User: The target is ribosome-binding factor A from Eubacteriales: MPSNSNRIDRISEEVTRCLAELLPTVKDPRLSGPMLTVVRCEVTGDLRWCKVFLSVLGSYDEKQLKQGLKSASGFLRREVAHRLSLRYTPELIFVLDDSISRGAHISALINKLDIKPDEEDGNDADAQ

The starting minibinder is: SLSRRERILRMMARKALRVFRASMEKILRAYRKRAARRKTRRLRRLAEEVIEEVFRPYLEVARRALYSEEAERELREIKEEYVRRLN

The predicted pose of the binder on its target:
Amino acid sequence: MPSNSNRIDRISEEVTRCLAELLPTVKDPRLSGPMLTVVRCEVTGDLRWCKVFLSVLGSYDEKQLKQGLKSASGFLRREVAHRLSLRYTPELIFVLDDSISRGAHISALINKLDIKPDEEDGNDADAQ
Amino acid sequence: SLSRRERILRMMARKALRVFRASMEKILRAYRKRAARRKTRRLRRLAEEVIEEVFRPYLEVARRALYSEEAERELREIKEEYVRRLN
């Protein structure tokens, strides 16, 4: 079997499956509001970094979410290393992937309805 | 006895339903606040469109990540409930 790129792809797939099972078990309140789904992981060719692409559903504060993910990263790295029997685990970089969630689009739609209590739209001349 | 994976998937399904319902409550609240000033066909149509657009990603997660026809069905039932509550 195959070149170094195939080995990196296999590692990336294994890390994806591992993190998909681990991330839901993290009990940090900063991660508890939205639905988080691991879309894929990409390990860099030098094996120093792993980009973890996450889909996020529901309301969230991006700064708080990123802080919670940073806080959880040590635990996630240790568990990945343990489950995959890796001597060295790449550092995790979390990337919010909007491809499934459409989160920016959905947030814009919700804001059109003026979720905040004191905001009003103008009168509408529509027929009933 | 459920495997660890099955328990995690069930936990994720329950969370998806909970988070989706929270989004639906926000939409209904925003709609009702505006409708209290002036209820129009256009406002109702916009709220229905927002509900549908929010629903689609949850359906995709239930199907592609959770592999749960039950979660798909429950999401649809919640969506239909909130569409009816627009009146």
């Amino acid at each position: 079997m195959p070149s170094n790129s195939n080995r990196i792809d296999r590692i990336s797939e294994e890390v994806t499956r591992c993190l998909a099972e681990l991330l839901p078990t993290v009990k940090d309140p900063r991660l508890s509001g939205p639905m988080l789904t691991v879309v894929r992981c990409e390990v860099t060719g030098d094996l120093r970094w792993c980009k973890v692409f996450l889909s996020v559903l529901g309301s969230y504060d991006e700064k708080q979410l990123k802080q919670g993910l940073k806080s959880a990263s040590g635990f996630l790295r240790r568990e990945v290393a343990h489950r995959l029997s890796l001597r060295y685990t790449p550092e995790l970089i979390f990337v919010l992937d909007d491809s499934i969630s459409r989160g920016a689009h959905i947030s814009a739609l919700i804001n059109k309805l003026d979720i905040k209590p004191d905001e009003e739209d103008g009168n509408d001349a529509d027929a009933q | 006895s459920l495997s660890r994976r099955e328990r995690i998937l069930r936990m994720m399904a329950r969370k998806a339903l909970r988070v989706f319902r929270a989004s639906m409550e926000k939409i209904l609240r925003a709609y009702r606040k505006r409708a209290a000033r002036r209820k129009t066909r256009r406002l109702r149509r916009l709220a229905e469109e927002v509900i549908e657009e929010v629903f689609r990603p949850y359906l995709e997660v239930a199907r592609r990540a959770l592999y749960s026809e039950e979660a798909e069905r429950e999401l649809r039932e919640i969506k239909e409930e909130y569409v009816r509550r627009l009146n």

Expert: All structures and binding outcomes here are computed predictions, not measurements.

User: Does the M12L mutant bind the target less well than the starting design?

Expert: Yes, it is predicted to bind far less well. The binder's M12, in helix 1, rests against target P24 and M35, and with leucine there is no reliable bound pose. A shorter, branched side chain may fit this spot poorly despite being hydrophobic. The start remains the working design.

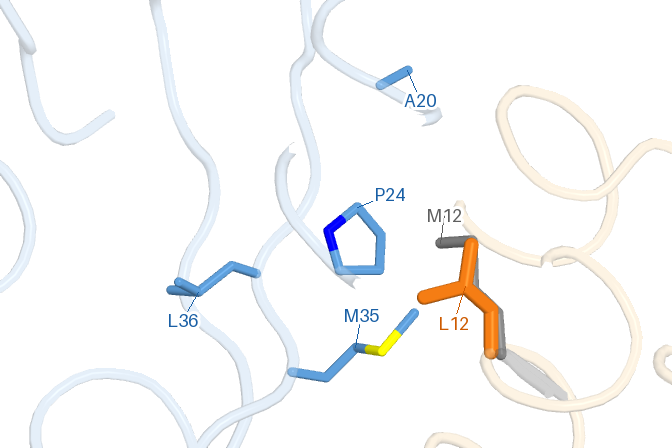
M12L near target A20, P24, M35 and L36, with the old side chain gray, the new one orange and target residues blue. Here and below, any dashes link polar atoms that lie close in one sampled model; the discussion ignores those that don't recur across predictions.

User: Would T40Y strengthen the binder's grip?

Expert: No, it greatly weakens the predicted grip. The binder's loop residue T40 only grazes target D124 and D126, yet the tyrosine mutant cannot be placed with confidence. Such faint contacts do not explain so large a loss.

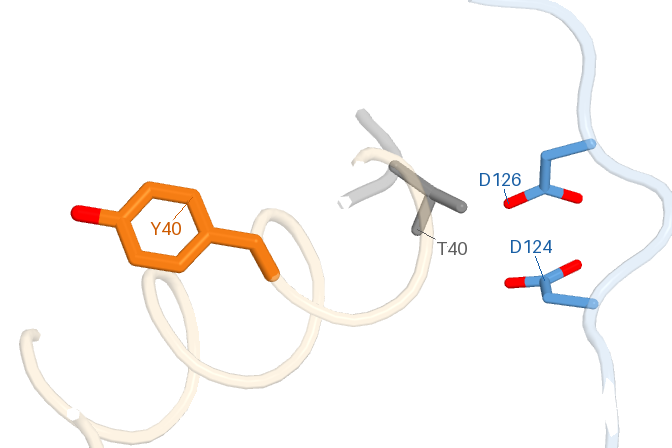
T40Y laid onto the earlier pose, beside target D124 and D126.

User: Evaluate V50I: better binder, worse binder, or equivalent?

Expert: Better, as modelled. Both side chains, on binder helix 2, meet target L109 and L113, and isoleucine's extra carbon probably fills this hydrophobic patch more fully. Binder S23 gains target I106, and binder R56 leaves the like charge of target R102, though contacts from binder E53 and P57 to target L109 and S101 lapse. V50I joins the working design.

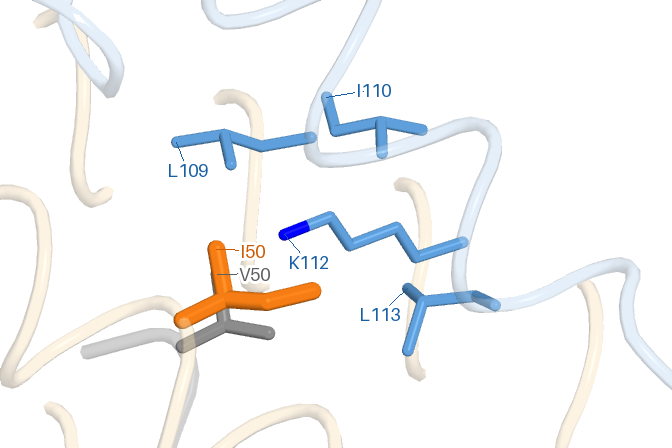
V50I with target L109, I110, K112 and L113.

User: Is the E60Y mutant a better binder than the working design?

Expert: No, they are predicted to be on par. Tyrosine leans on target I100, which the glutamate hardly reaches, and binder L66 picks up target M35. Binder S23 and V54 lose target I106, however, which may cancel the benefit. E60 stays.

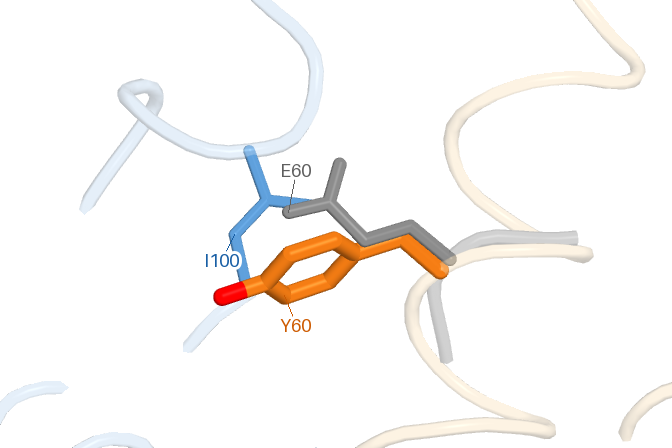
E60Y beside target I100.

User: Quick check on K15Y: gain, loss, or wash?

Expert: A large predicted loss. Binder K15 hydrogen-bonds to the backbone of target S32 and P34 while lying against M35. The mutant has no dependable pose, plausibly because a rigid ring cannot reproduce the bonds of lysine's flexible, amine-tipped chain.

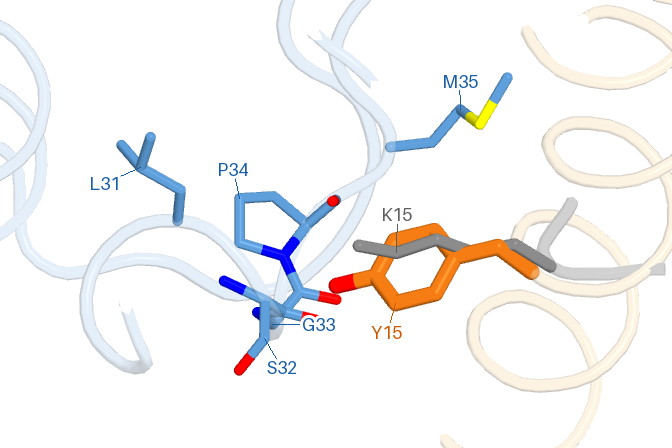
K15Y laid onto the earlier pose, with target L31 through M35.

User: Does Y31M+A47P compromise binding relative to the working design?

Expert: Yes, it compromises predicted binding. Binder position 31 trades a faint touch on target L113 for one on I110, while the proline moves against L113. The pose shifts: binder I27 replaces A30 on target I110, and binder S23 and K26 lose target I106. Proline may distort helix 2, but neither mutation is tested alone.

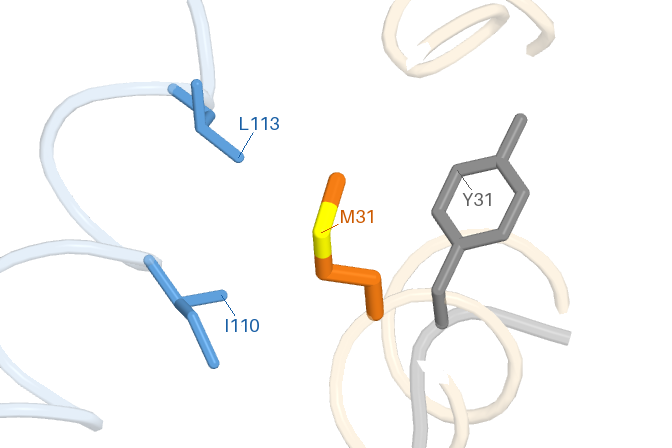
Y31M with target I110 and L113.

User: Does the R4K mutant bind less well than the working design?

Expert: No, it is expected to bind about as well. Binder R4 sits near the like charge of target R83, whereas lysine has no lasting target contact. Binder L43 and L46 gain target I115, but there is no net benefit, and R4 stays.

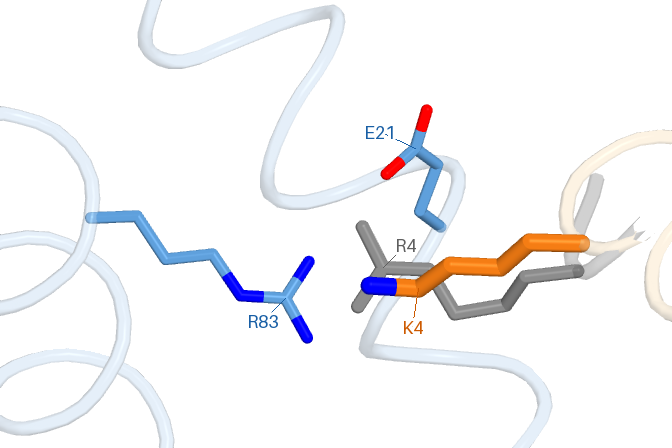
R4K near target E21 and R83.

User: Would M12R+F55Y strengthen the grip?

Expert: No, the computed grip is far weaker. Arginine keeps target P24 and M35 and adds a hydrogen bond to the L36 backbone, while binder position 55 has no stable contact either way. The pose shifts, and despite some new contacts, binder I8 and M11 leave target P24 and binder R5 loses its salt bridge to target E21. Arginine's length may displace helix 1, though F55Y could contribute.

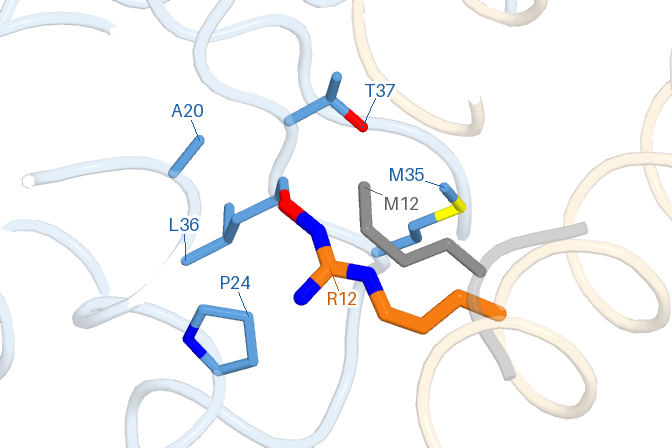
M12R with target P24, M35, L36 and T37.

User: Evaluate M12F+I50L: better, worse, or equivalent?

Expert: Far worse, by prediction. The working design holds target P24 and M35 through M12, and target L109 and L113 through I50, but the mutant finds no convincing pose. Given M12L, the bulky ring is a plausible cause, although the two effects cannot be separated.

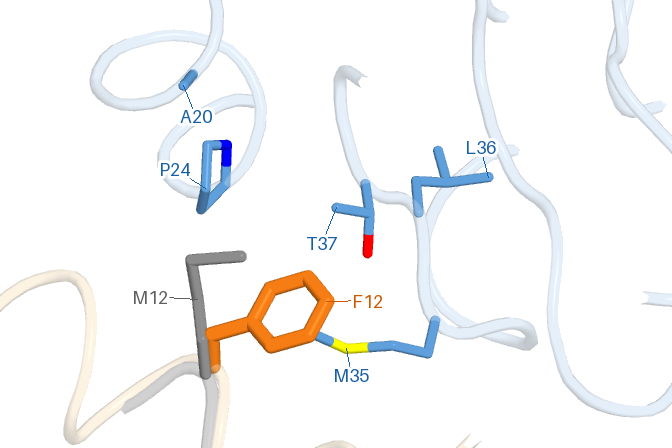
M12F laid onto the earlier pose, with target P24, M35, L36 and T37.

User: Is the M12E mutant a better binder than the working design?

Expert: No, it is predicted to be much poorer. Methionine's contacts with target P24 and M35 give way to no trustworthy pose. Burying a negative charge against these nonpolar side chains is probably costly.

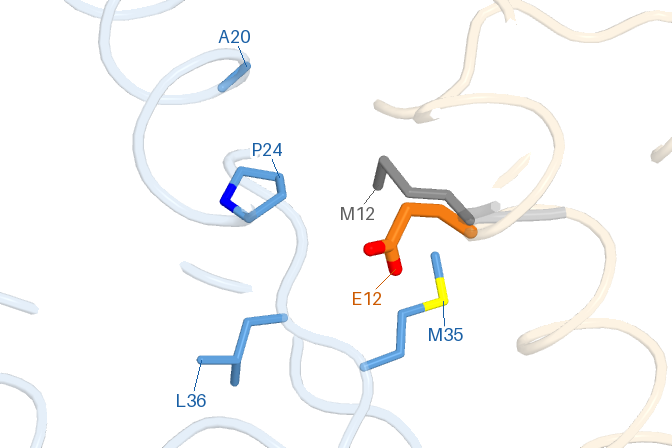
M12E with target A20, P24, M35 and L36.

User: K26E: gain, loss, or wash?

Expert: A predicted wash. Like lysine, glutamate at this helix 1 position hydrogen-bonds to target S59 and touches I106, suggesting that the sign of the charge matters little. Elsewhere, contacts with target I115 appear and others with I106 fade. K26 stays.

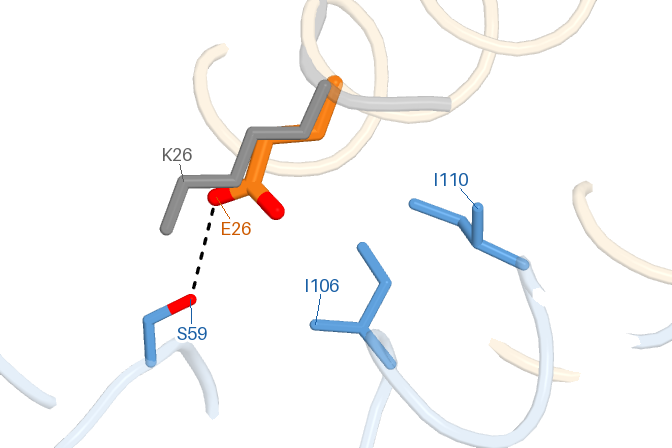
K26E with target S59, I106 and I110.

User: Does R4L compromise binding?

Expert: Yes, severely, according to the prediction. Leucine avoids the like charge of target R83 but finds no steady partner. Binder I8 loses target P24 and binder K15 loses target M35, despite gains at target I115. Since lysine is tolerated, a positive or polar residue here may help seat helix 1 indirectly.

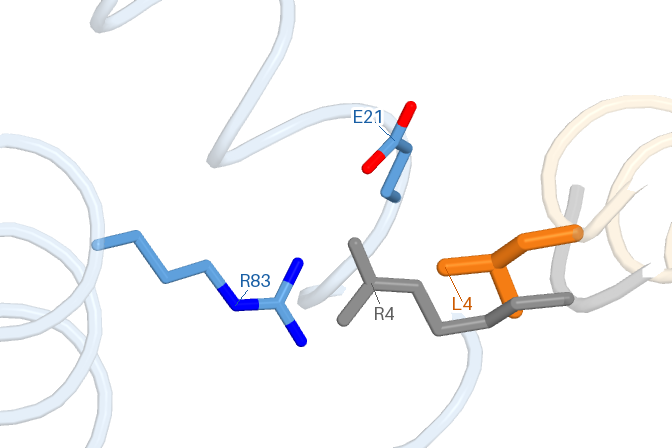
R4L near target E21 and R83.

User: Does the M12Q+S23E mutant bind less well than the working design?

Expert: No, it is predicted to bind better. Glutamine keeps target P24 and M35 and hydrogen-bonds to the L36 backbone, while binder position 23 moves from target I106 to G58. Contacts form with target E21, L109 and M35, though salt bridges to K112 and D114 go. Being unbranched, neutral and close to methionine in size may let glutamine fit, but neither mutation can take sole credit. Both enter the working design.

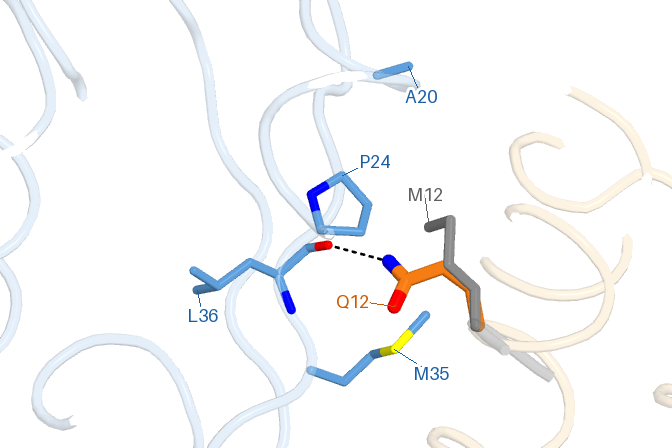
M12Q with target A20, P24, M35 and L36.

User: Would A16L strengthen the grip?

Expert: Yes, it strengthens modelled binding. Alanine and leucine both touch target M35 from helix 1, and no other contacts change. The larger side chain probably covers more of that methionine. A16L is carried forward.

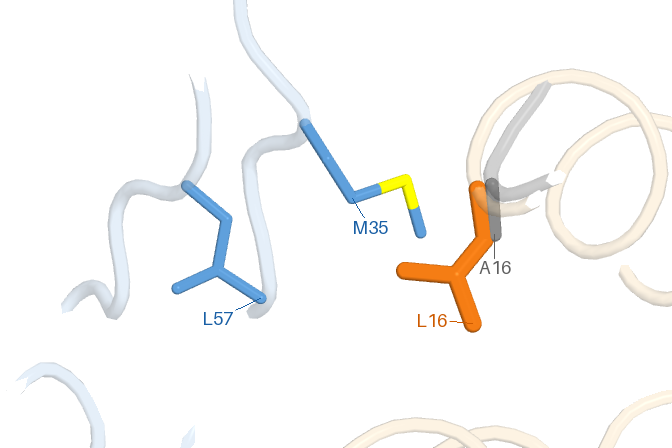
A16L with target M35 and L57.

User: Evaluate L16F+L43M: better, worse, or equivalent?

Expert: Far worse, as computed. Phenylalanine still meets target M35, while binder position 43 keeps target I115 but loses L113. Binder L66 also comes off target M35. The ring may crowd that site, or methionine may fit the other patch less well, and either could account for the loss.

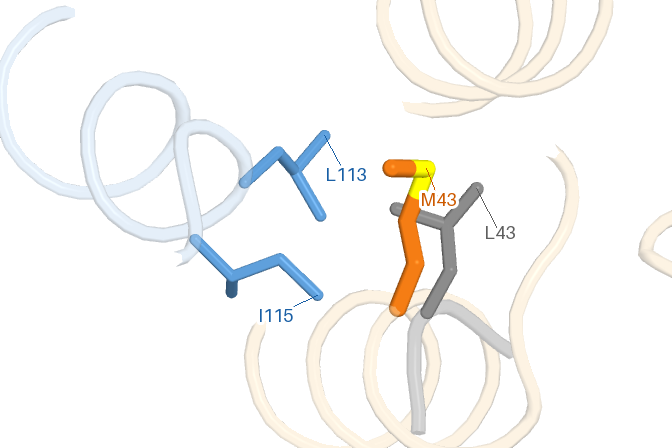
L43M with target L113 and I115.

User: Is K26E, made on the present working design, a better binder?

Expert: No, they are on par in the prediction. Either side chain lies against target I106, presumably through its nonpolar stem, so charge reversal again makes little difference. K26 stays.

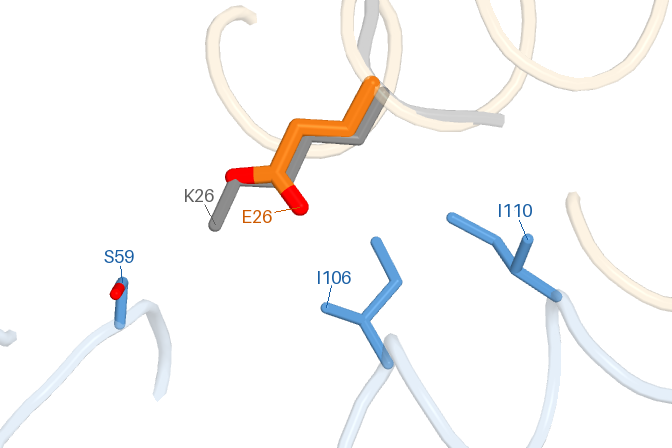
K26E beside target S59, I106 and I110.

User: Quick check on A65F: gain, loss, or wash?

Expert: A predicted gain. Binder A65, in helix 2, scarcely reaches target T37, whereas phenylalanine contacts T37 and V39 on a target strand and I100 in a loop. The ring appears to cover a largely nonpolar surface that alanine leaves open. A65F joins the working design.

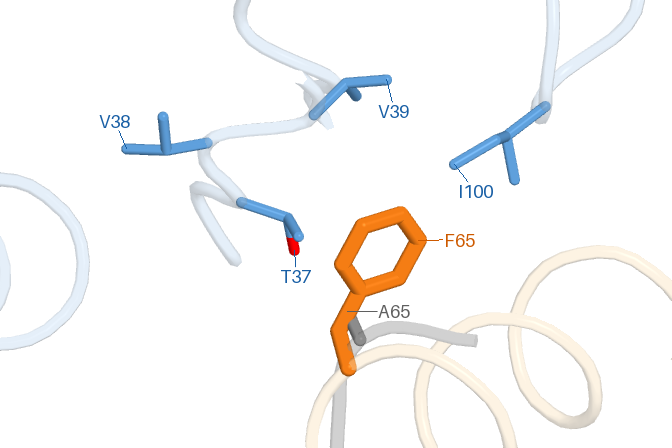
A65F with target T37, V38, V39 and I100.

User: Does K15E compromise binding?

Expert: Yes, predicted binding falls sharply. Glutamate still touches target M35 but loses the backbone hydrogen bonds to S32 and P34. Binder R18 picks up target S32, among other new contacts, yet binder I8 and Q12 lose target P24. Together with K15Y, this suggests that the target's backbone carbonyls need a well-placed donor, which a carboxylate cannot supply.

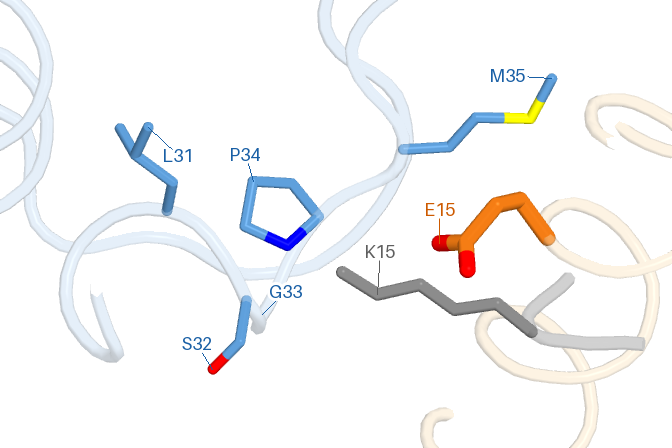
K15E with target L31 through M35.

User: Which design is best overall?

Expert: The one carrying M12Q+A16L+S23E+V50I+A65F, which has a confidently modelled interface and is predicted to bind far better than the start: SLSRRERILRMQARKLLRVFRAEMEKILRAYRKRAARRKTRRLRRLAEEIIEEVFRPYLEVARRFLYSEEAERELREIKEEYVRRLN

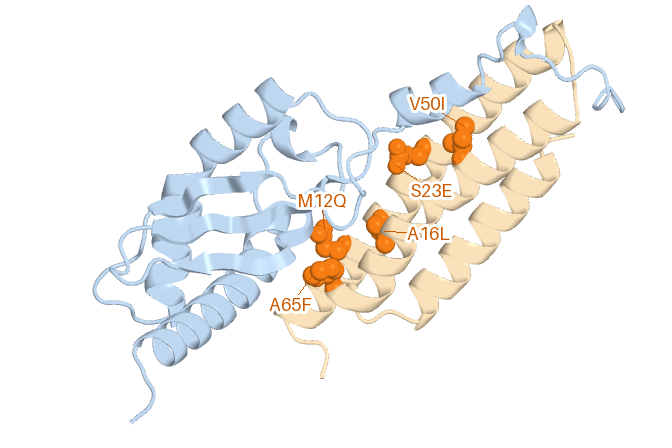
The final complex, with the target pale blue, the binder pale orange and side chains that differ from the start as orange spheres.

User: What does this target want from a binder?

Expert: The predictions favor a close fit around target P24 and M35. On the binder, that means an unbranched, neutral methionine or glutamine at 12, lysine at 15 to bond with the target backbone, and leucine at 16. Glutamine's advantage appears only alongside binder E23.

They also favor fuller hydrophobic coverage from helix 2, with isoleucine at 50 against target L109 and L113, and phenylalanine at 65 against target T37, V39 and I100. Binder position 26 accepts either charge, 60 accepts glutamate or tyrosine, and 4 accepts arginine or lysine.

They disfavor leucine or glutamate at binder position 12, tyrosine or glutamate at 15, leucine at 4 and tyrosine at 40. Arginine or phenylalanine at 12, phenylalanine at 16 and proline at 47 are also suspect, though each is seen only with a second mutation. Above all, the predictions favor keeping helix 1 seated on target P24 and M35, since new contacts elsewhere do not appear to make up for loosening it.